Minibinder design against a Roseburia HPt domain-containing protein

The target was an HPt domain-containing protein from Roseburia, and the sequence may cover only one domain of it.

Target sequence: MNKEKLKAYGVDYENAVKRFAGNEALYERFLKKLTEDNHLAIGEQAMKEERYEDVLEAVHALKGVAGTLGMTELFQAASVVVASIRKNEISHLQEQMAKVHTEFEKACEAVS

Starting binder sequence: QKEEGFDVSDVFAALDYFLEEAKKVAKEGNKEKLIEYFKALEEIFKYNLKKFPKDRKKIIKKMKKLRKVFLKLINQ

All structures here were computed rather than measured, so every effect on binding is a prediction.

Trial 1 made the binder mutation F6M, and computed binding went up. In the loop before helix 1, methionine lay against target G67 and F75, as phenylalanine had. Binder I44 gained a backbone hydrogen bond with target R19, while binder G5 lost one to target K63. The flexible side chain may have fitted this surface better than a rigid ring. The F6M design became the incumbent, the best design so far and the base for the next trial.

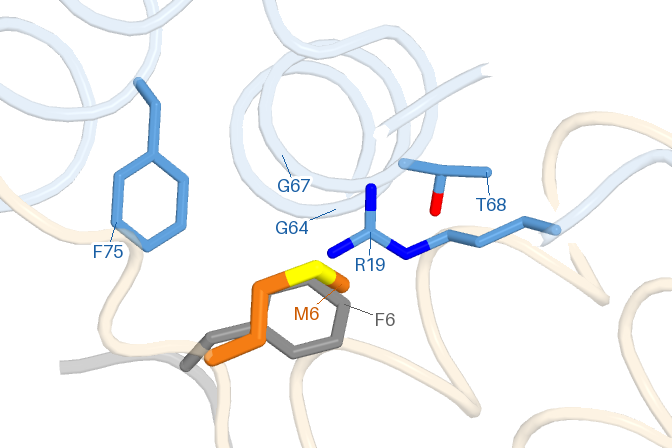
F6M near target R19, G64, G67, T68 and F75, with the old side chain gray, the new one orange and target residues blue. Only one of the repeated predictions is pictured each time, with dashes for its possible hydrogen bonds; the text counts only contacts that most of the models share.

Trial 2, A14F, ranked lower than the incumbent. The alanine in helix 1 had rested on target G64, whereas the ring reached target F20, V65 and T68, and the binder shifted. Binder Y17 lost its hydrogen bond to target D37 and its packing on D37 and H39, touching target F30 instead. The added bulk probably pushed the helix out of a close fit.

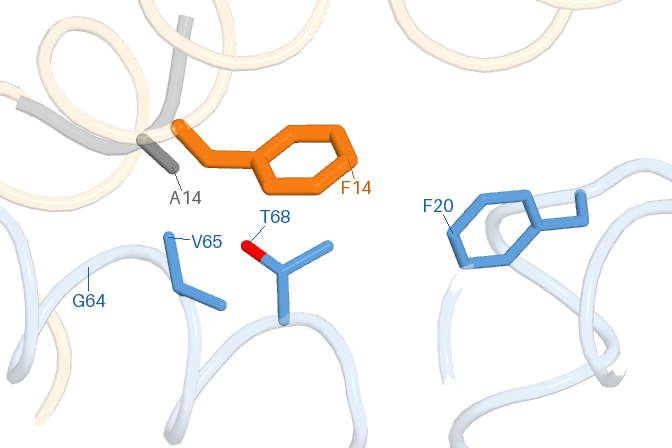
A14F beside target F20, G64, V65 and T68.

In trial 3, E4D/A40G was predicted to stabilize the complex. Loop residue 4 went from grazing target F75 to having no steady partner, and glycine in helix 2 only brushed target F20, L26 and F30, where alanine had packed. Binder L41 now met target F30, while binder E21 approached the like-charged target E36. These contacts did not clearly explain the gain, and neither mutation was tested alone. Both were carried forward.

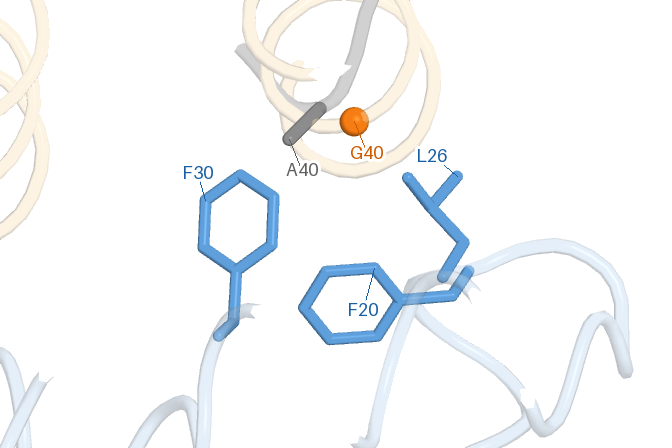
A40G opposite target F20, L26 and F30.

Trial 4 combined F18L/G40V, and computed binding went down. Valine restored packing from position 40 onto target F20, L26 and F30. In helix 1, however, F18 had spanned target F30, V65 and T68, and leucine reached only F30. The backbone hydrogen bond between binder I44 and target R19 also disappeared. Losing the broad aromatic surface was a plausible cause, though the trial did not separate the mutations.

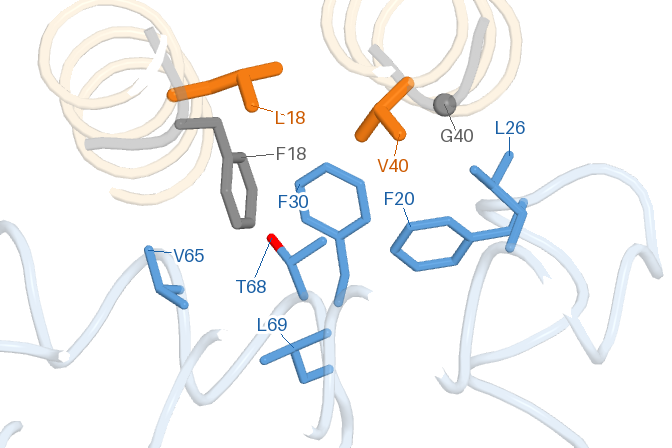
F18L/G40V with target F20, L26, F30, V65, T68 and L69.

Q1K/E43D, in trial 5, left computed binding about the same. The binder's first residue gave up a glancing contact with target D12 and N15. In helix 2, the shorter aspartate stayed on target F20 but no longer reached A21. The lost contacts seemed to matter little, and the incumbent stayed.

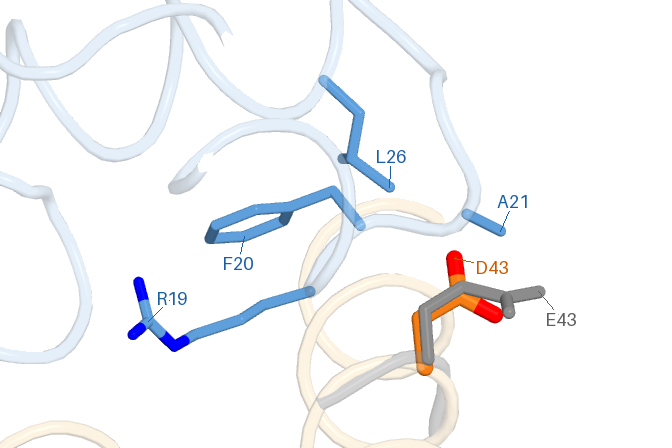
E43D near target R19, F20, A21 and L26.

Trial 6 tested K39I/G40V, which ranked level with the incumbent and was not kept. Position 39 in helix 2 only skimmed target L26 with either side chain. Valine again settled against target F20, L26 and F30, but binder L41 came off target F30 and binder E43 came off target F20. The packing gained and lost may have balanced.

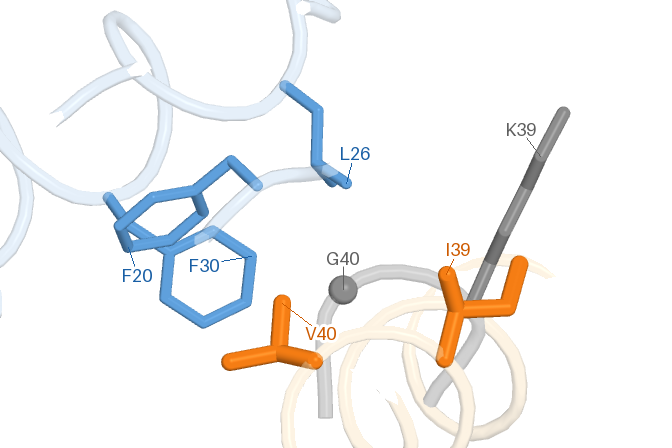
K39I/G40V beside target F20, L26 and F30.

Trial 7 introduced G40V/E43A, which was expected to enhance affinity. Valine covered target F20, L26 and F30, and alanine kept the contact with target F20 while giving up A21. Binder E36 gained packing on target F30, and binder E21 moved away from the like charge of target E36. Since G40V had brought no gain in its other pairings, removing a charged side chain beside target F20 may have helped, alone or together with the valine. Both mutations joined F6M and E4D in the incumbent.

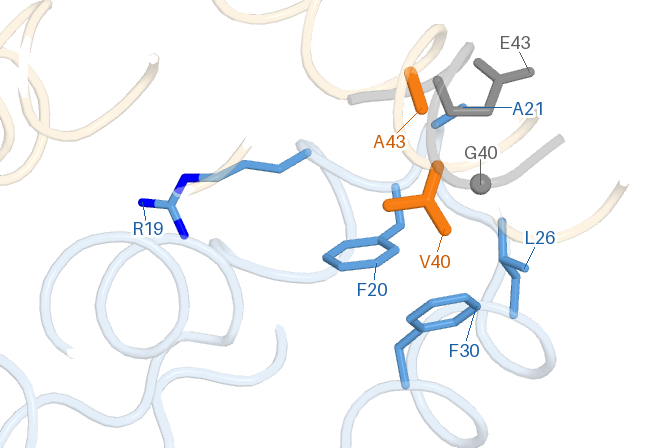
G40V/E43A with target R19, F20, A21, L26 and F30.

With A14F/F18L in trial 8, computed binding held about steady. The ring at position 14 extended beyond target G64 to F30, V65 and T68, while leucine at 18 kept target F30 and released V65. Binder E21 formed a salt bridge with target K33, and binder Y17 lost its hydrogen bond to target D37. The smaller residue at 18 may have made room for the larger one a helical turn away. The pair was not adopted.

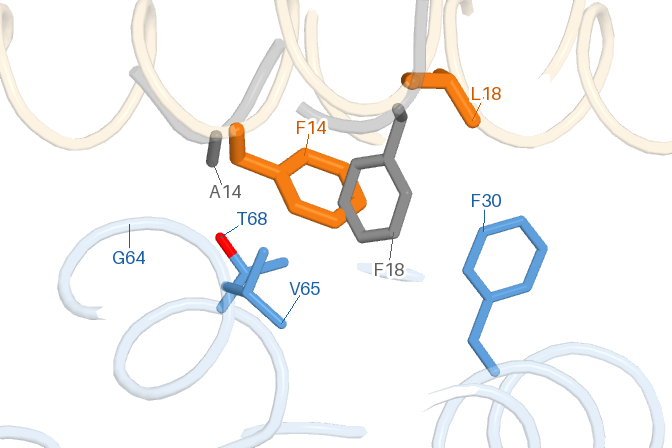
A14F/F18L against target F30, G64, V65 and T68.

In trial 9, A14F/I44Q was predicted to destabilize the complex. Position 14 exchanged target G64 for F20, V65 and T68, and binder Y17 again parted from target D37. In helix 2, glutamine traded isoleucine's packing on target T68 for contact with target R19, including a hydrogen bond to its backbone. That polar contact apparently did not make up for the disturbed packing, but the effect of I44Q alone remained unknown.

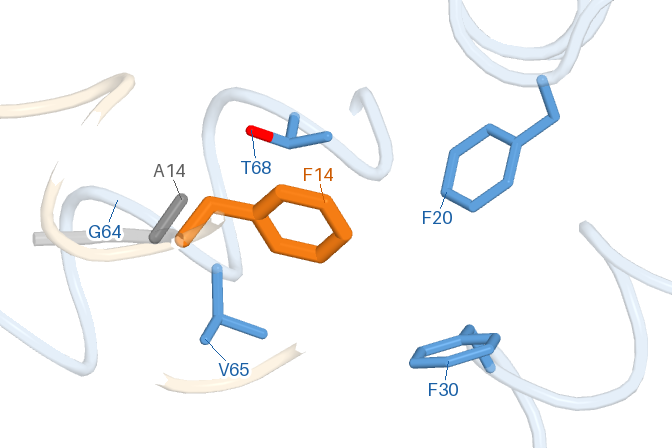
A14F among target F20, F30, G64, V65 and T68.

Trial 10 paired A14F/A43I, and computed binding went down sharply. Isoleucine touched target A21 as well as F20, and phenylalanine added target V65 and T68 to G64. Meanwhile, binder M6 lost target G64 and binder Y17 lost target D37. Both larger side chains touched more of the target, but probably at the expense of the fit around them.

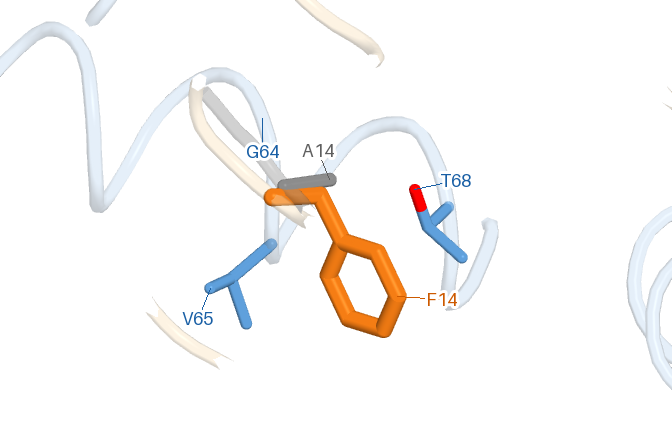
A14F next to target G64, V65 and T68.

Trial 11 applied A14F alone to the updated incumbent, and it ranked far lower. The ring reached past target G64 to F20, V65 and T68, while binder Y17 lost target A61, binder F18 lost target V65 and binder E36 lost target L26. Binder K51 also drew near the positive target R19. A14F was therefore enough for a large predicted loss, even without breaking the hydrogen bond to target D37. Crowding beside binder F18 was a likely reason, consistent with the neutral result when F18L accompanied it.

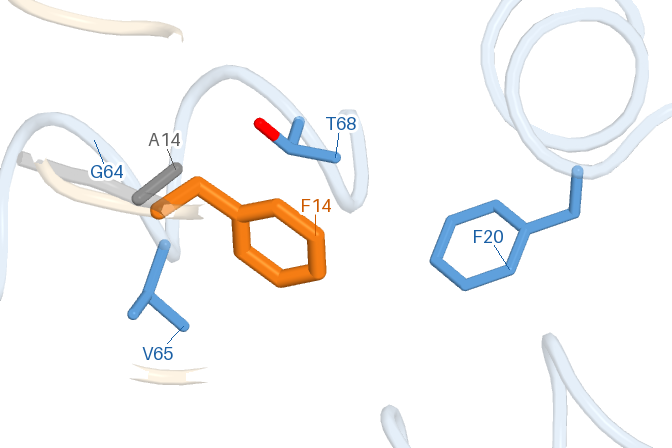
A14F facing target F20, G64, V65 and T68.

G5N/D10I, in trial 12, was expected to reduce affinity greatly. The modelling could not place this binder reliably, so its new contacts were unknown. In the incumbent, loop residue G5 had only grazed target F75, but D10 in helix 1 had made a hydrogen bond to target H60 and a salt bridge to target K63. Isoleucine could supply neither, which made D10I the likelier cause, although replacing a flexible glycine could also have contributed.

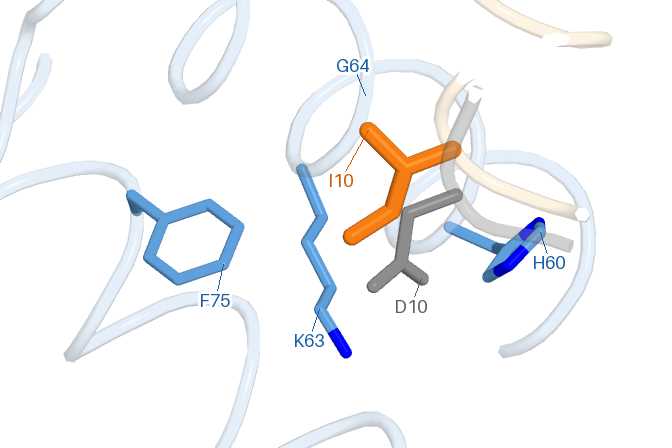
D10I near target H60, K63, G64 and F75.

Trial 13 made E32K, with essentially no change in computed binding. Neither side chain at this helix 2 position had a lasting contact with the target, which probably explained why reversing the charge was tolerated. The incumbent was retained.

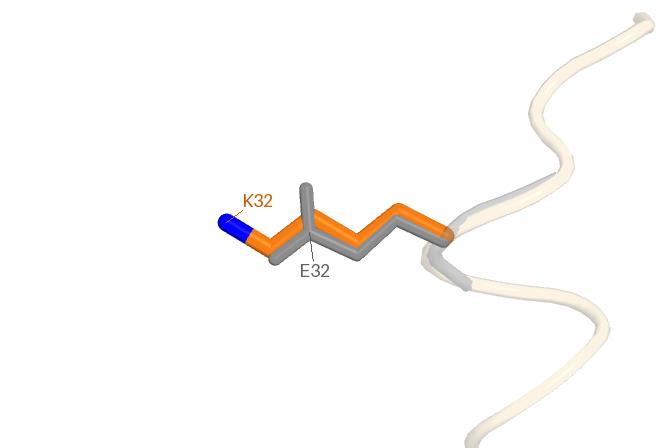
E32K, with no target residue close enough to be drawn.

In trial 14, the binder mutation K33E ranked about even with the incumbent. The original lysine in helix 2 had sat near the target's own K33, and glutamate turned that like-charge pairing into a salt bridge. The contacts did not explain the lack of benefit, though surrounding water often weakens such interactions. The mutation was not kept.

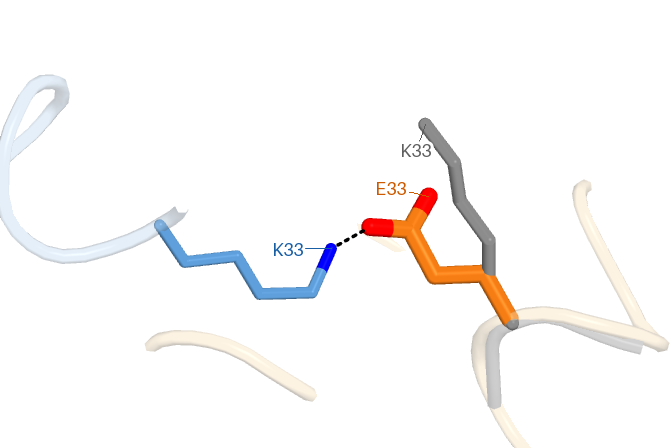
Binder K33E beside target K33.

Computed binding went down with A13M in trial 15. Alanine in helix 1 had rested on target H60, and methionine reached target A61 too. On the other helix, binder E36 lost packing on target R29 and F30, and binder Y37 lost packing on target K33. The longer side chain may have altered how the two helices sat together on the target.

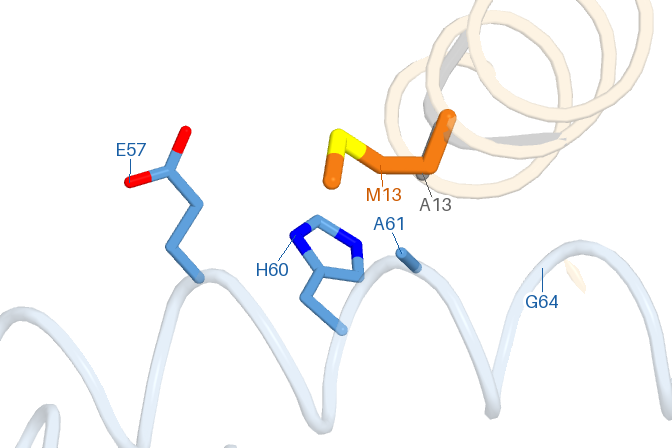
A13M with target E57, H60, A61 and G64.

Trial 16, A14F/A43F, was predicted to destabilize the complex severely. Position 14 left target G64 for F20, F30, V65 and T68, while position 43 left target F20 for R19 and A21. Binder M6 lost target G64, binder A13 lost target H60, and binder Y17 lost its hydrogen bond to target D37. Because A14F alone had also ranked far lower, the result said little about A43F.

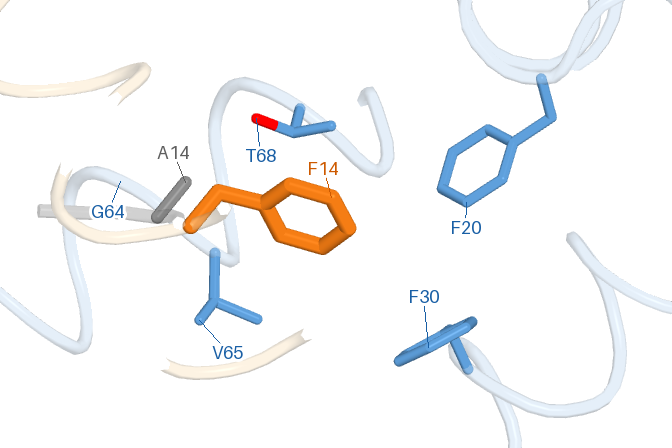
A14F surrounded by target F20, F30, G64, V65 and T68.

The best design overall came from trial 7. It differed from the start by E4D/F6M/A40V/E43A, ranked far higher than the start, and had a confidently predicted interface.

Final binder sequence: QKEDGMDVSDVFAALDYFLEEAKKVAKEGNKEKLIEYFKVLEAIFKYNLKKFPKDRKKIIKKMKKLRKVFLKLINQ

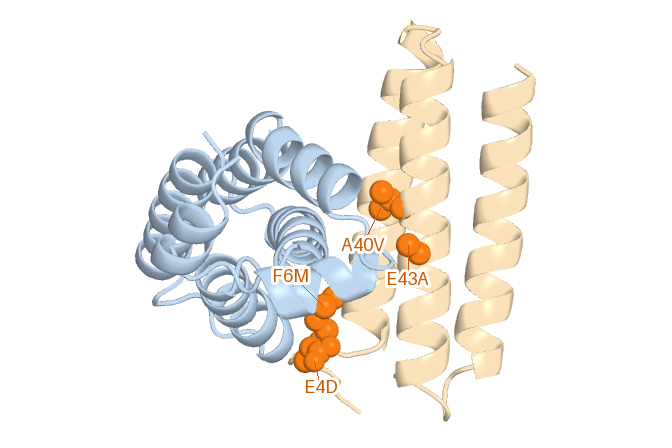
The final complex, with the target pale blue, the binder pale orange and the side chains that differ from the start as orange spheres.

The predictions favored a binder with small residues where helix 1 lay close to the target: A13 on target H60 and A14 on target G64. Aromatic residues followed, with F18 on target F30 and V65, and Y17 packing on target H39, A61 and V65 while hydrogen bonding to D37. An acidic D10 engaged target H60 and K63. In the loop, methionine was preferred to phenylalanine at position 6, against target G67 and F75. Binder D4 formed a salt bridge with target R19 in the final model, although it had shown no steady contact when introduced.

On helix 2, the favored combination placed compact nonpolar residues, V40 and A43, over the hydrophobic patch of target F20, L26 and F30. Around them, binder E36 paired with target R29, binder Y37 lay on target F30 and K33, binder I44 on target T68, and binder Y47 on target K18 and R19. Reversing the charge at binder position 32 or 33 offered no computed gain. The predictions argued against bulk at position 13, against phenylalanine at 14 while F18 was present, and, less certainly, against making D10 hydrophobic or shrinking F18 without replacing its packing.